The starting design was an antibody Fv modelled against a bacterial KTSC domain-containing protein.

Target sequence: MRRRPLESSSLRAAGYDGARRVLDVEFHTGRIYRYFAVPREVYTGLLAAASKGRYYNAHIRDNYDYDRLA

Starting design: VH: EVQLVESGGGVVQPGRSLRLSCAASGFTFSSYMMHWVRQAPGKGLEWVAVIGRKSAFKYYADSVKGRFTISRDNSKSTLYLQMNNLRAEDTAVYYCARFFPHGRPPSEDDDNLRDYWGQGTLVTVSS VL: QSVLTQPPSVSAAPGQKVTISCSGSSSIMGNVFVSWYQQLPGTAPKLLIYDNNKRASGIPDRFSGSKSGTSATLGITGLQTGDEADYYCGTPDTNKPGYVFGGGTKLTVL

Modelled complex:
């Protein structure tokens, strides 16, 4: 999965696999989380959000199963 | 104490089906993603499948995709693996496991910092 | 063949030190945490090391881990006969959902 850079103080990049509905989120700390069963609308909402960090905390962080990649 | 106990293994002919169960106790089963891992006799570990906390997400190793189905019943704290069209290469000990770290974004974790595995159940596919 | 390469076996005398390597391509290991598992004869595996270098609960400090680039290492000092086991590295798959174990390393304590 290829990640795209984000303009955010907390998030470095995100990537989405639409076929598997998997969202990877990379933080400036170097942490990478993989979220499962994520609708595409949540990913496009993250990309469009004025504050990507607040969007992540509100719509992603506690709403999906995940794994820690890094 | 956390326990995972697999059952349902046995000897079956190729092409037949088997359903494995994993009974979980000592933790809130519905709060954790669960995995199946198998090990052929004398061989290494092979990851088989994962299921999300509410069954919204399932994923399989290519070697079993289309033949195996992972499922769970959170009301019974039980994980399942339905194995259809079994082949000789599916012969293995099958473990259910709760991997670590999993289940939530990082915060101070109240659980022990460890994984949990069952003792395994042997599936032998032979004519 | 596992995409994570480990030596098939290593051996050392009691009291000695041994290292076990785990390597893969940058697309597999470049940006993932590595875990290490011990499997004693006739038992299920158990987690030794997570997040490259952190010990799981109850694991003595003679077990250590490190990662540099696409190579990870499990170190065991003060070898005991009870350390004789198979050791596996494991990582999430970077390209798709799933998990990958190395091929395993048999440690013999002579």

Binder residues are marked HC (heavy chain) or LC (light chain), numbered sequentially along each chain; unmarked residues are the target's. All structures and binding effects here were computed, and no binder was made or tested.

The Fv sat across the target's strands and neighbouring loops. HC Met33 and CDR-H2 covered Phe36 and Asp65, while CDR-H3 ran along Tyr66 to Arg68. CDR-L1 paired backbones with Leu69, and CDR-L3 hydrogen-bonded to Arg34 and rested on Arg20, Val22 and Phe36.

## Design 1: HC 57

The swap HC p.Phe57Ile replaced a CDR-H2 ring that lay against target Phe36. Predicted affinity was lower than for the start, which remained the running best. No reliable pose emerged. A branched aliphatic side chain may have been a poor substitute for contact between two rings.

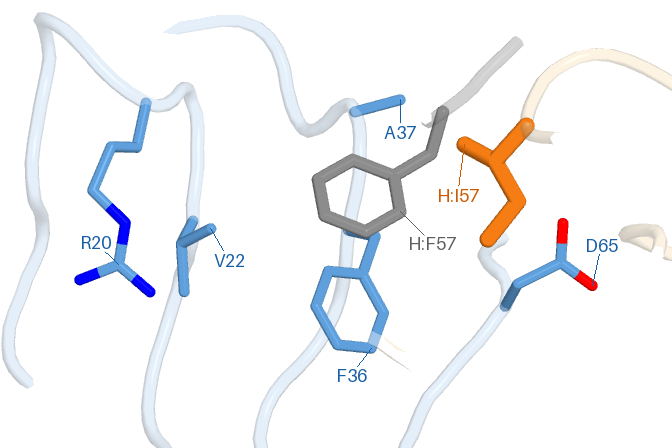
HC p.Phe57Ile near target Phe36 and Asp65, with the old side chain gray, the new one orange and target residues blue. In every panel, a dashed line is a polar contact in that particular model; the text goes by what most predictions agree on, which may be fewer bonds.

## Design 2: HC 57 and LC 33

HC p.Phe57Leu changed the same partner of Phe36, alongside LC p.Phe33Tyr in CDR-L1, where the old ring covered Arg68, Leu69 and Ala70. The pair was predicted to diminish binding. Its placement was uncertain, so the lost HC ring could not be separated from the added LC hydroxyl.

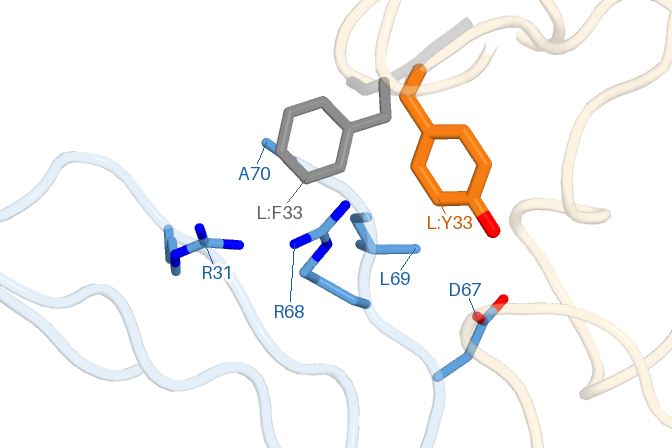
LC p.Phe33Tyr beside target Arg68, Leu69 and Ala70.

## Design 3: HC 57 and LC 96

HC p.Phe57Ile returned with LC p.Lys96Trp. The CDR-L3 lysine had leaned on Arg20 and bonded to Arg34 through its backbone. Together they were expected to hurt binding, and the complex could not be placed reliably. The tryptophan evidently did not rescue the isoleucine.

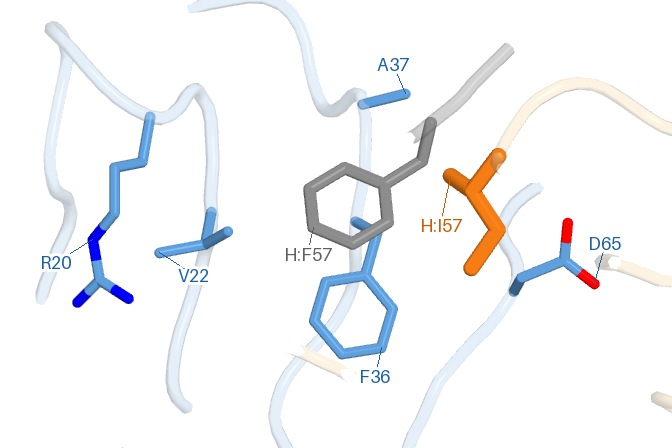
HC p.Phe57Ile with target Val22, Phe36 and Asp65.

## Design 4: HC 52 and LC 97

HC p.Gly52Tyr enlarged a CDR-H2 residue that only grazed Asp65, and LC p.Pro97Leu replaced a proline nestled against Arg20, Val22 and Phe36. The result was computed to be strongly unfavorable, with no dependable pose. Tyrosine may have crowded the glycine's space, or CDR-L3 may have needed proline's rigidity.

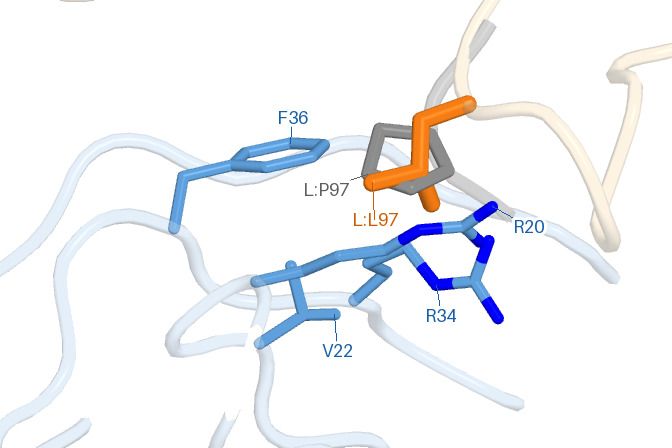
LC p.Pro97Leu among target Arg20, Val22 and Phe36.

## Design 5: HC 104

HC p.Arg104Val altered a CDR-H3 residue whose backbone hydrogen-bonded to Tyr66. Predicted affinity fell, and the binding geometry became uncertain. Valine could in principle make the same backbone bond, so the old contact did not explain the loss.

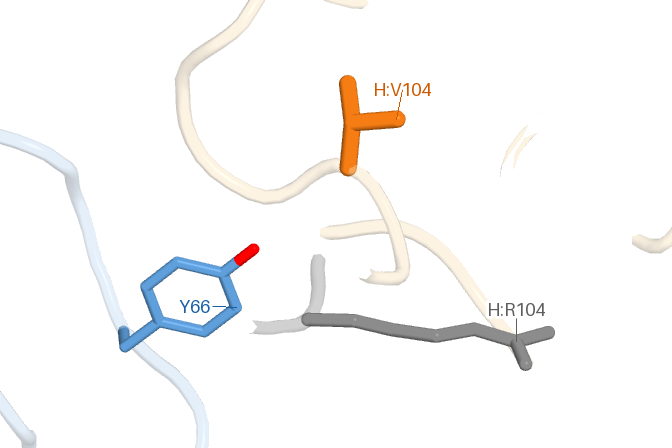
HC p.Arg104Val near target Tyr66, with the variant laid onto the earlier pose.

## Design 6: HC 104 and LC 93

HC p.Arg104Glu reversed the charge at that Tyr66 contact, while LC p.Asp93Ala trimmed a residue whose backbone bonded to Arg34. This combination was expected to hurt binding and gave no trustworthy pose. Either swap could have disturbed the loop that positioned its backbone bond.

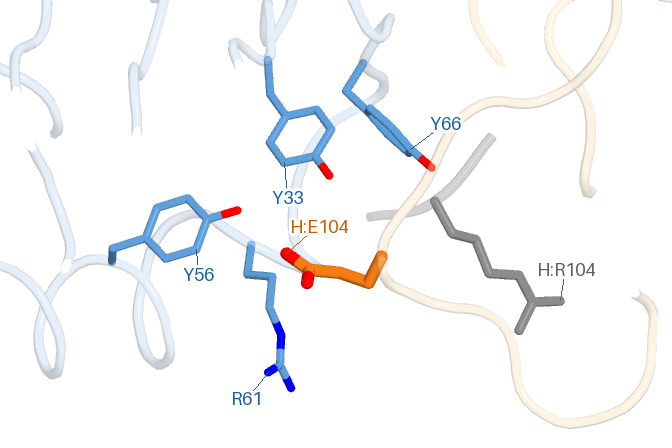
HC p.Arg104Glu near target Arg61 and Tyr66, overlaid on the earlier pose.

## Design 7: HC 59 and LC 33

HC p.Tyr59Lys replaced a CDR-H2 tyrosine that touched and hydrogen-bonded to Arg20. LC p.Phe33Gln removed the ring lying over Arg68 to Ala70. Predicted affinity was much lower, and no clear pose was found. Repulsion between lysine and Arg20 was plausible, although neither swap was isolated.

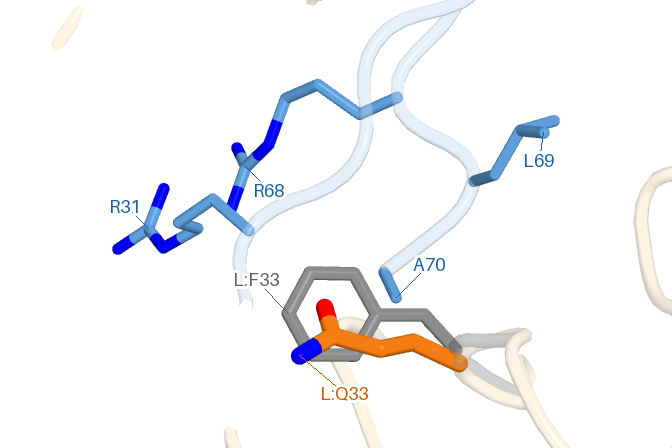
LC p.Phe33Gln near target Arg68, Leu69 and Ala70, overlaid on the earlier pose.

## Design 8: LC 92 and 96

LC p.Pro92Asp put a charge where proline met Leu69, and LC p.Lys96Arg changed the residue contacting Arg20 and Arg34. The swaps were computed to be unfavorable, leaving the pose unresolved. A carboxylate beside leucine may have been costly, as may a bulkier cation among arginines.

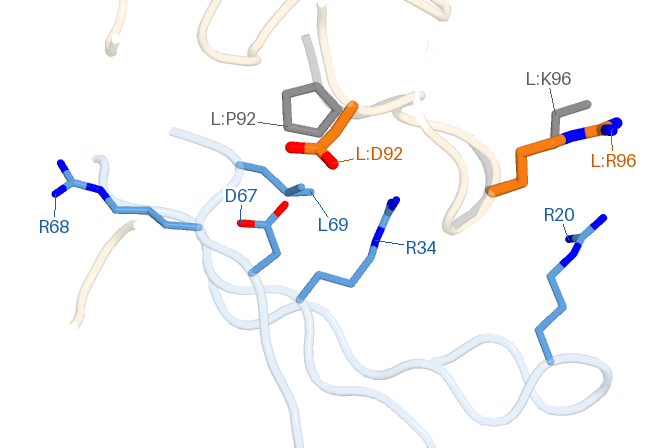
LC p.Pro92Asp and p.Lys96Arg with target Arg20, Arg34 and Leu69.

## Design 9: HC 103

HC p.Gly103Pro replaced a CDR-H3 glycine that just brushed Tyr66. This swap was predicted to boost binding, and the design became the running best. The proline's backbone bonded to Tyr33, while neighbouring HC Arg104 gained a hydrogen bond to the Arg61 backbone and contact with Asp62. Proline restricts backbone rotation, so it probably held the loop in a shape suited to this surface.

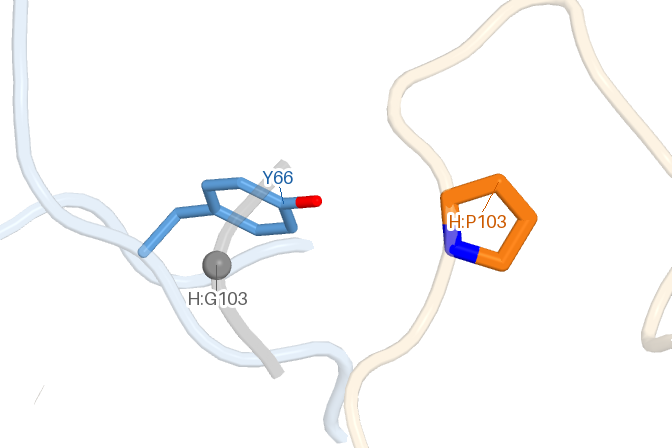
HC p.Gly103Pro near target Tyr66, with the old binder laid onto the new pose.

## Design 10: HC 104 and LC 94

HC p.Arg104Asp replaced an arginine that now touched Arg61 and Tyr66 and formed a salt bridge with Asp62. LC p.Thr94Val changed a residue whose backbone bonded to Arg34. Predicted affinity dropped far below that of the running best.

LC Val94 kept its bond. HC Asp104 instead engaged Arg31 and Tyr33, while HC Pro103 lost its Tyr33 bond and HC Pro105 left Phe27. The rearranged CDR-H3 was the likelier cause: a new salt bridge need not repay the contacts it displaces.

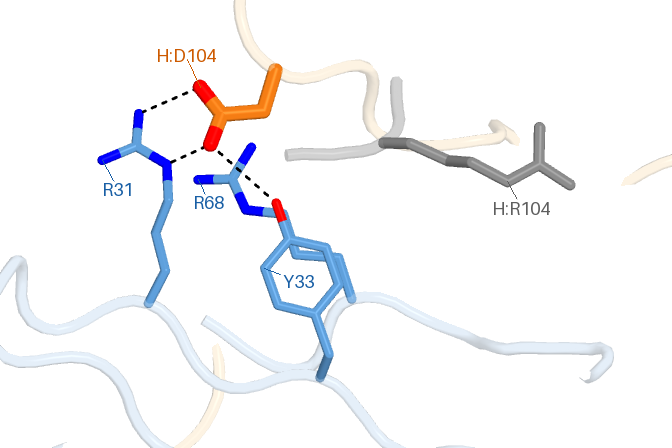
HC p.Arg104Asp with target Arg31 and Tyr33, the old binder overlaid on the new pose.

## Design 11: HC 59 and LC 94

HC p.Tyr59Phe removed the hydroxyl from a residue hydrogen-bonded to Arg20, and LC p.Thr94Ser removed a methyl group at the Arg34 backbone contact. Predicted affinity was higher, and both swaps joined HC Pro103 in the running best. HC Phe59 rested on Arg20, and LC Ser94 kept the backbone bond. These small differences did not explain the gain or show which swap supplied it.

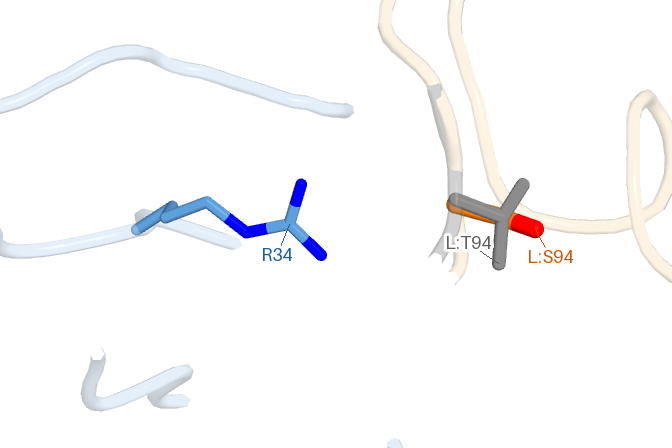
LC p.Thr94Ser beside target Arg34.

## Design 12: LC 31 and 97

LC p.Asn31Trp enlarged a CDR-L1 residue lightly touching Arg3, Ile32, Leu69 and Ala70. LC p.Pro97Gln replaced the proline against Arg20, Val22 and Phe36. The pair was predicted to diminish binding.

Tryptophan lay against Ile32 and Leu69, and glutamine kept the proline's partners. However, LC Lys96 left Arg20, and HC Arg104 traded its Tyr66 backbone bond for other contacts. As in design 4, losing the proline may have loosened CDR-L3.

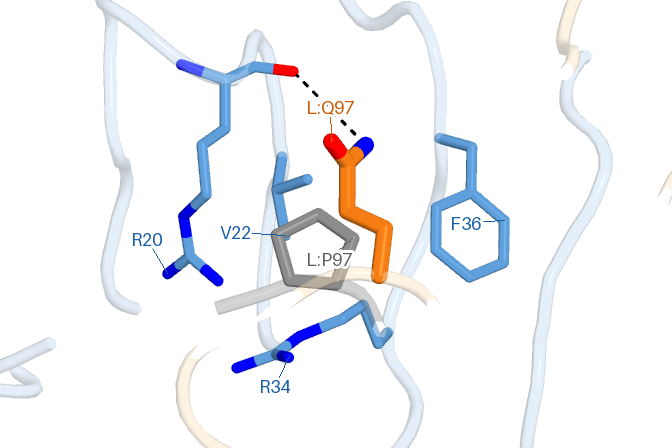
LC p.Pro97Gln among target Arg20, Val22 and Phe36.

## Design 13: HC 57 and LC 32

HC p.Phe57Pro removed the ring facing Phe36, and LC p.Val32Gly removed a side chain at the edge of Leu69. This was expected to hurt binding severely, and no credible pose resulted. Besides the lost ring, a stiffened CDR-H2 or a slackened CDR-L1 could have contributed.

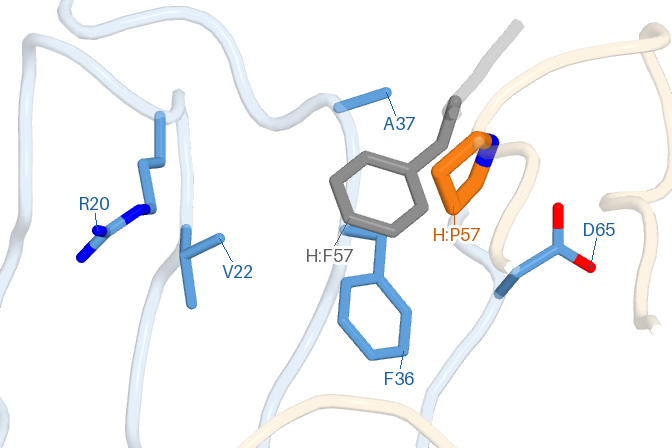
HC p.Phe57Pro near target Phe36 and Asp65.

## Design 14: HC 53 and 57

HC p.Arg53Phe replaced the CDR-H2 arginine salt-bridged to Asp65, while HC p.Phe57Leu again changed the partner of Phe36. The outcome was computed to be highly unfavorable.

The binder shifted. HC Phe53 met Asp62, Tyr64 and Tyr66, and HC Leu57 touched Phe36 and Asp65. But HC Met33 left Phe36, and HC His102 lost Tyr66 and Arg68. The new packing apparently could not replace the salt bridge and the original seating.

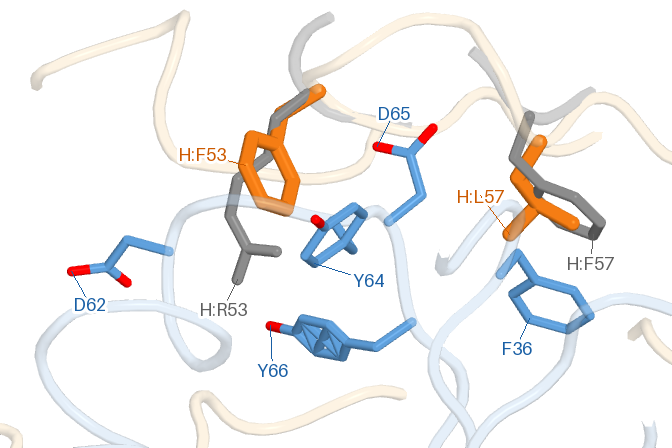
HC p.Arg53Phe and p.Phe57Leu with target Phe36 and Asp65, the old binder overlaid on the new pose.

## Design 15: HC 107 and LC 33

HC p.Ser107Glu changed a CDR-H3 residue whose backbone bonded to Arg31. LC p.Phe33Ser shrank the residue that covered Arg68 to Ala70 and paired backbones with Leu69. The swaps were expected to help binding, and both entered the running best.

HC Glu107 made no lasting target contact, and LC Ser33 kept only the backbone pairing. HC His102 gained a hydrogen bond to Arg68 and LC Asp51 a salt bridge with Arg31, though HC Arg104 lost its Arg61 bond and Tyr66 packing. Serine may have made room for these polar contacts, or glutamate may have suited the positive surroundings.

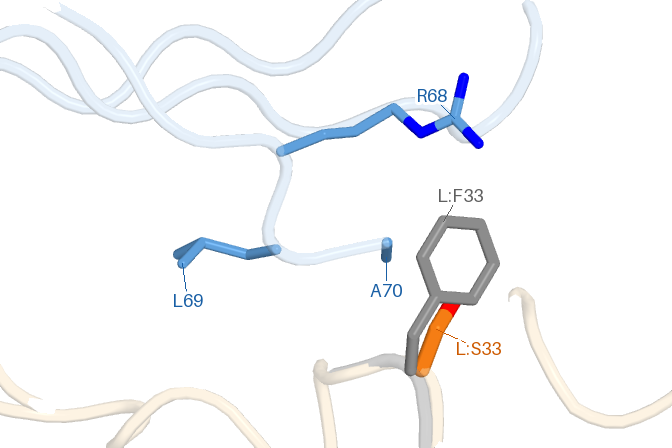
LC p.Phe33Ser beside target Arg68, Leu69 and Ala70.

## Design 16: HC 56 and 59

HC p.Ala56Ser changed a residue skimming Ala37, and HC p.Phe59Tyr restored the hydroxyl on a ring now only grazing Arg20. Predicted affinity was essentially unchanged, so the running best stayed. Serine remained peripheral, while tyrosine bonded to the Arg20 backbone and touched Val22 and Phe36. The added contacts brought no net benefit, suggesting that either ring could serve here.

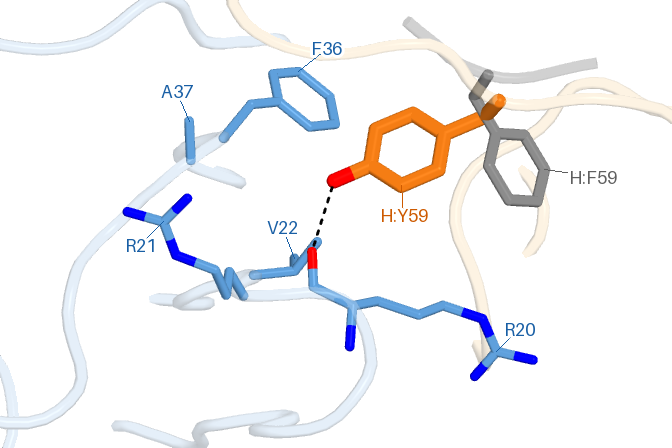
HC p.Phe59Tyr with target Arg20, Val22 and Phe36.

## The final design and its target

Design 15 was the best overall, with a confidently modelled interface and much higher predicted affinity than the start. It carried HC p.Tyr59Phe, p.Gly103Pro and p.Ser107Glu, plus LC p.Phe33Ser and p.Thr94Ser.

Final design: VH: EVQLVESGGGVVQPGRSLRLSCAASGFTFSSYMMHWVRQAPGKGLEWVAVIGRKSAFKFYADSVKGRFTISRDNSKSTLYLQMNNLRAEDTAVYYCARFFPHPRPPEEDDDNLRDYWGQGTLVTVSS VL: QSVLTQPPSVSAAPGQKVTISCSGSSSIMGNVSVSWYQQLPGTAPKLLIYDNNKRASGIPDRFSGSKSGTSATLGITGLQTGDEADYYCGTPDSNKPGYVFGGGTKLTVL

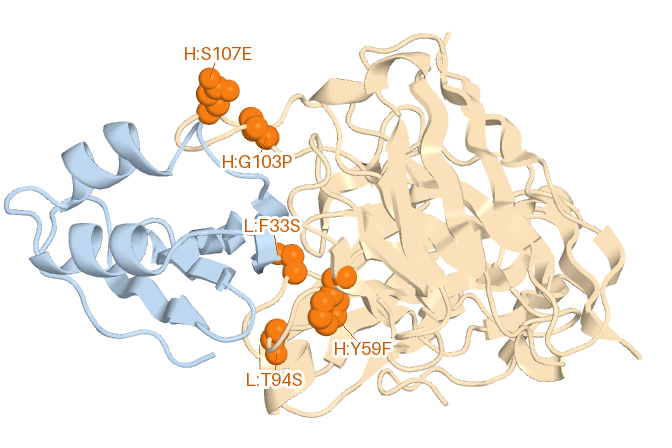
The whole final complex, with the target pale blue, the binder pale orange and side chains differing from the start as orange spheres.

The predictions favored a nonpolar cover for target Phe36, made of HC Met33, aromatic HC Phe57 and LC Pro97. They favored arginines at HC 53 and 104, facing Asp65 and Asp62, and acids at LC 51 and HC 109, facing Arg31 and Arg68. Backbone bonds to Tyr33, Arg34, Tyr66 and Leu69 carried much of the rest. Proline at HC 103 was the only gain traced to a single swap; the small serines at LC 33 and 94 were favored only as parts of pairs.

The predictions argued most directly against replacing HC Phe57 or HC Arg104, since each was swapped alone at a cost. Paired swaps also cautioned against losing HC Arg53 or the CDR-L3 prolines, adding bulk at HC 52, and placing lysine at HC 59 beside target Arg20.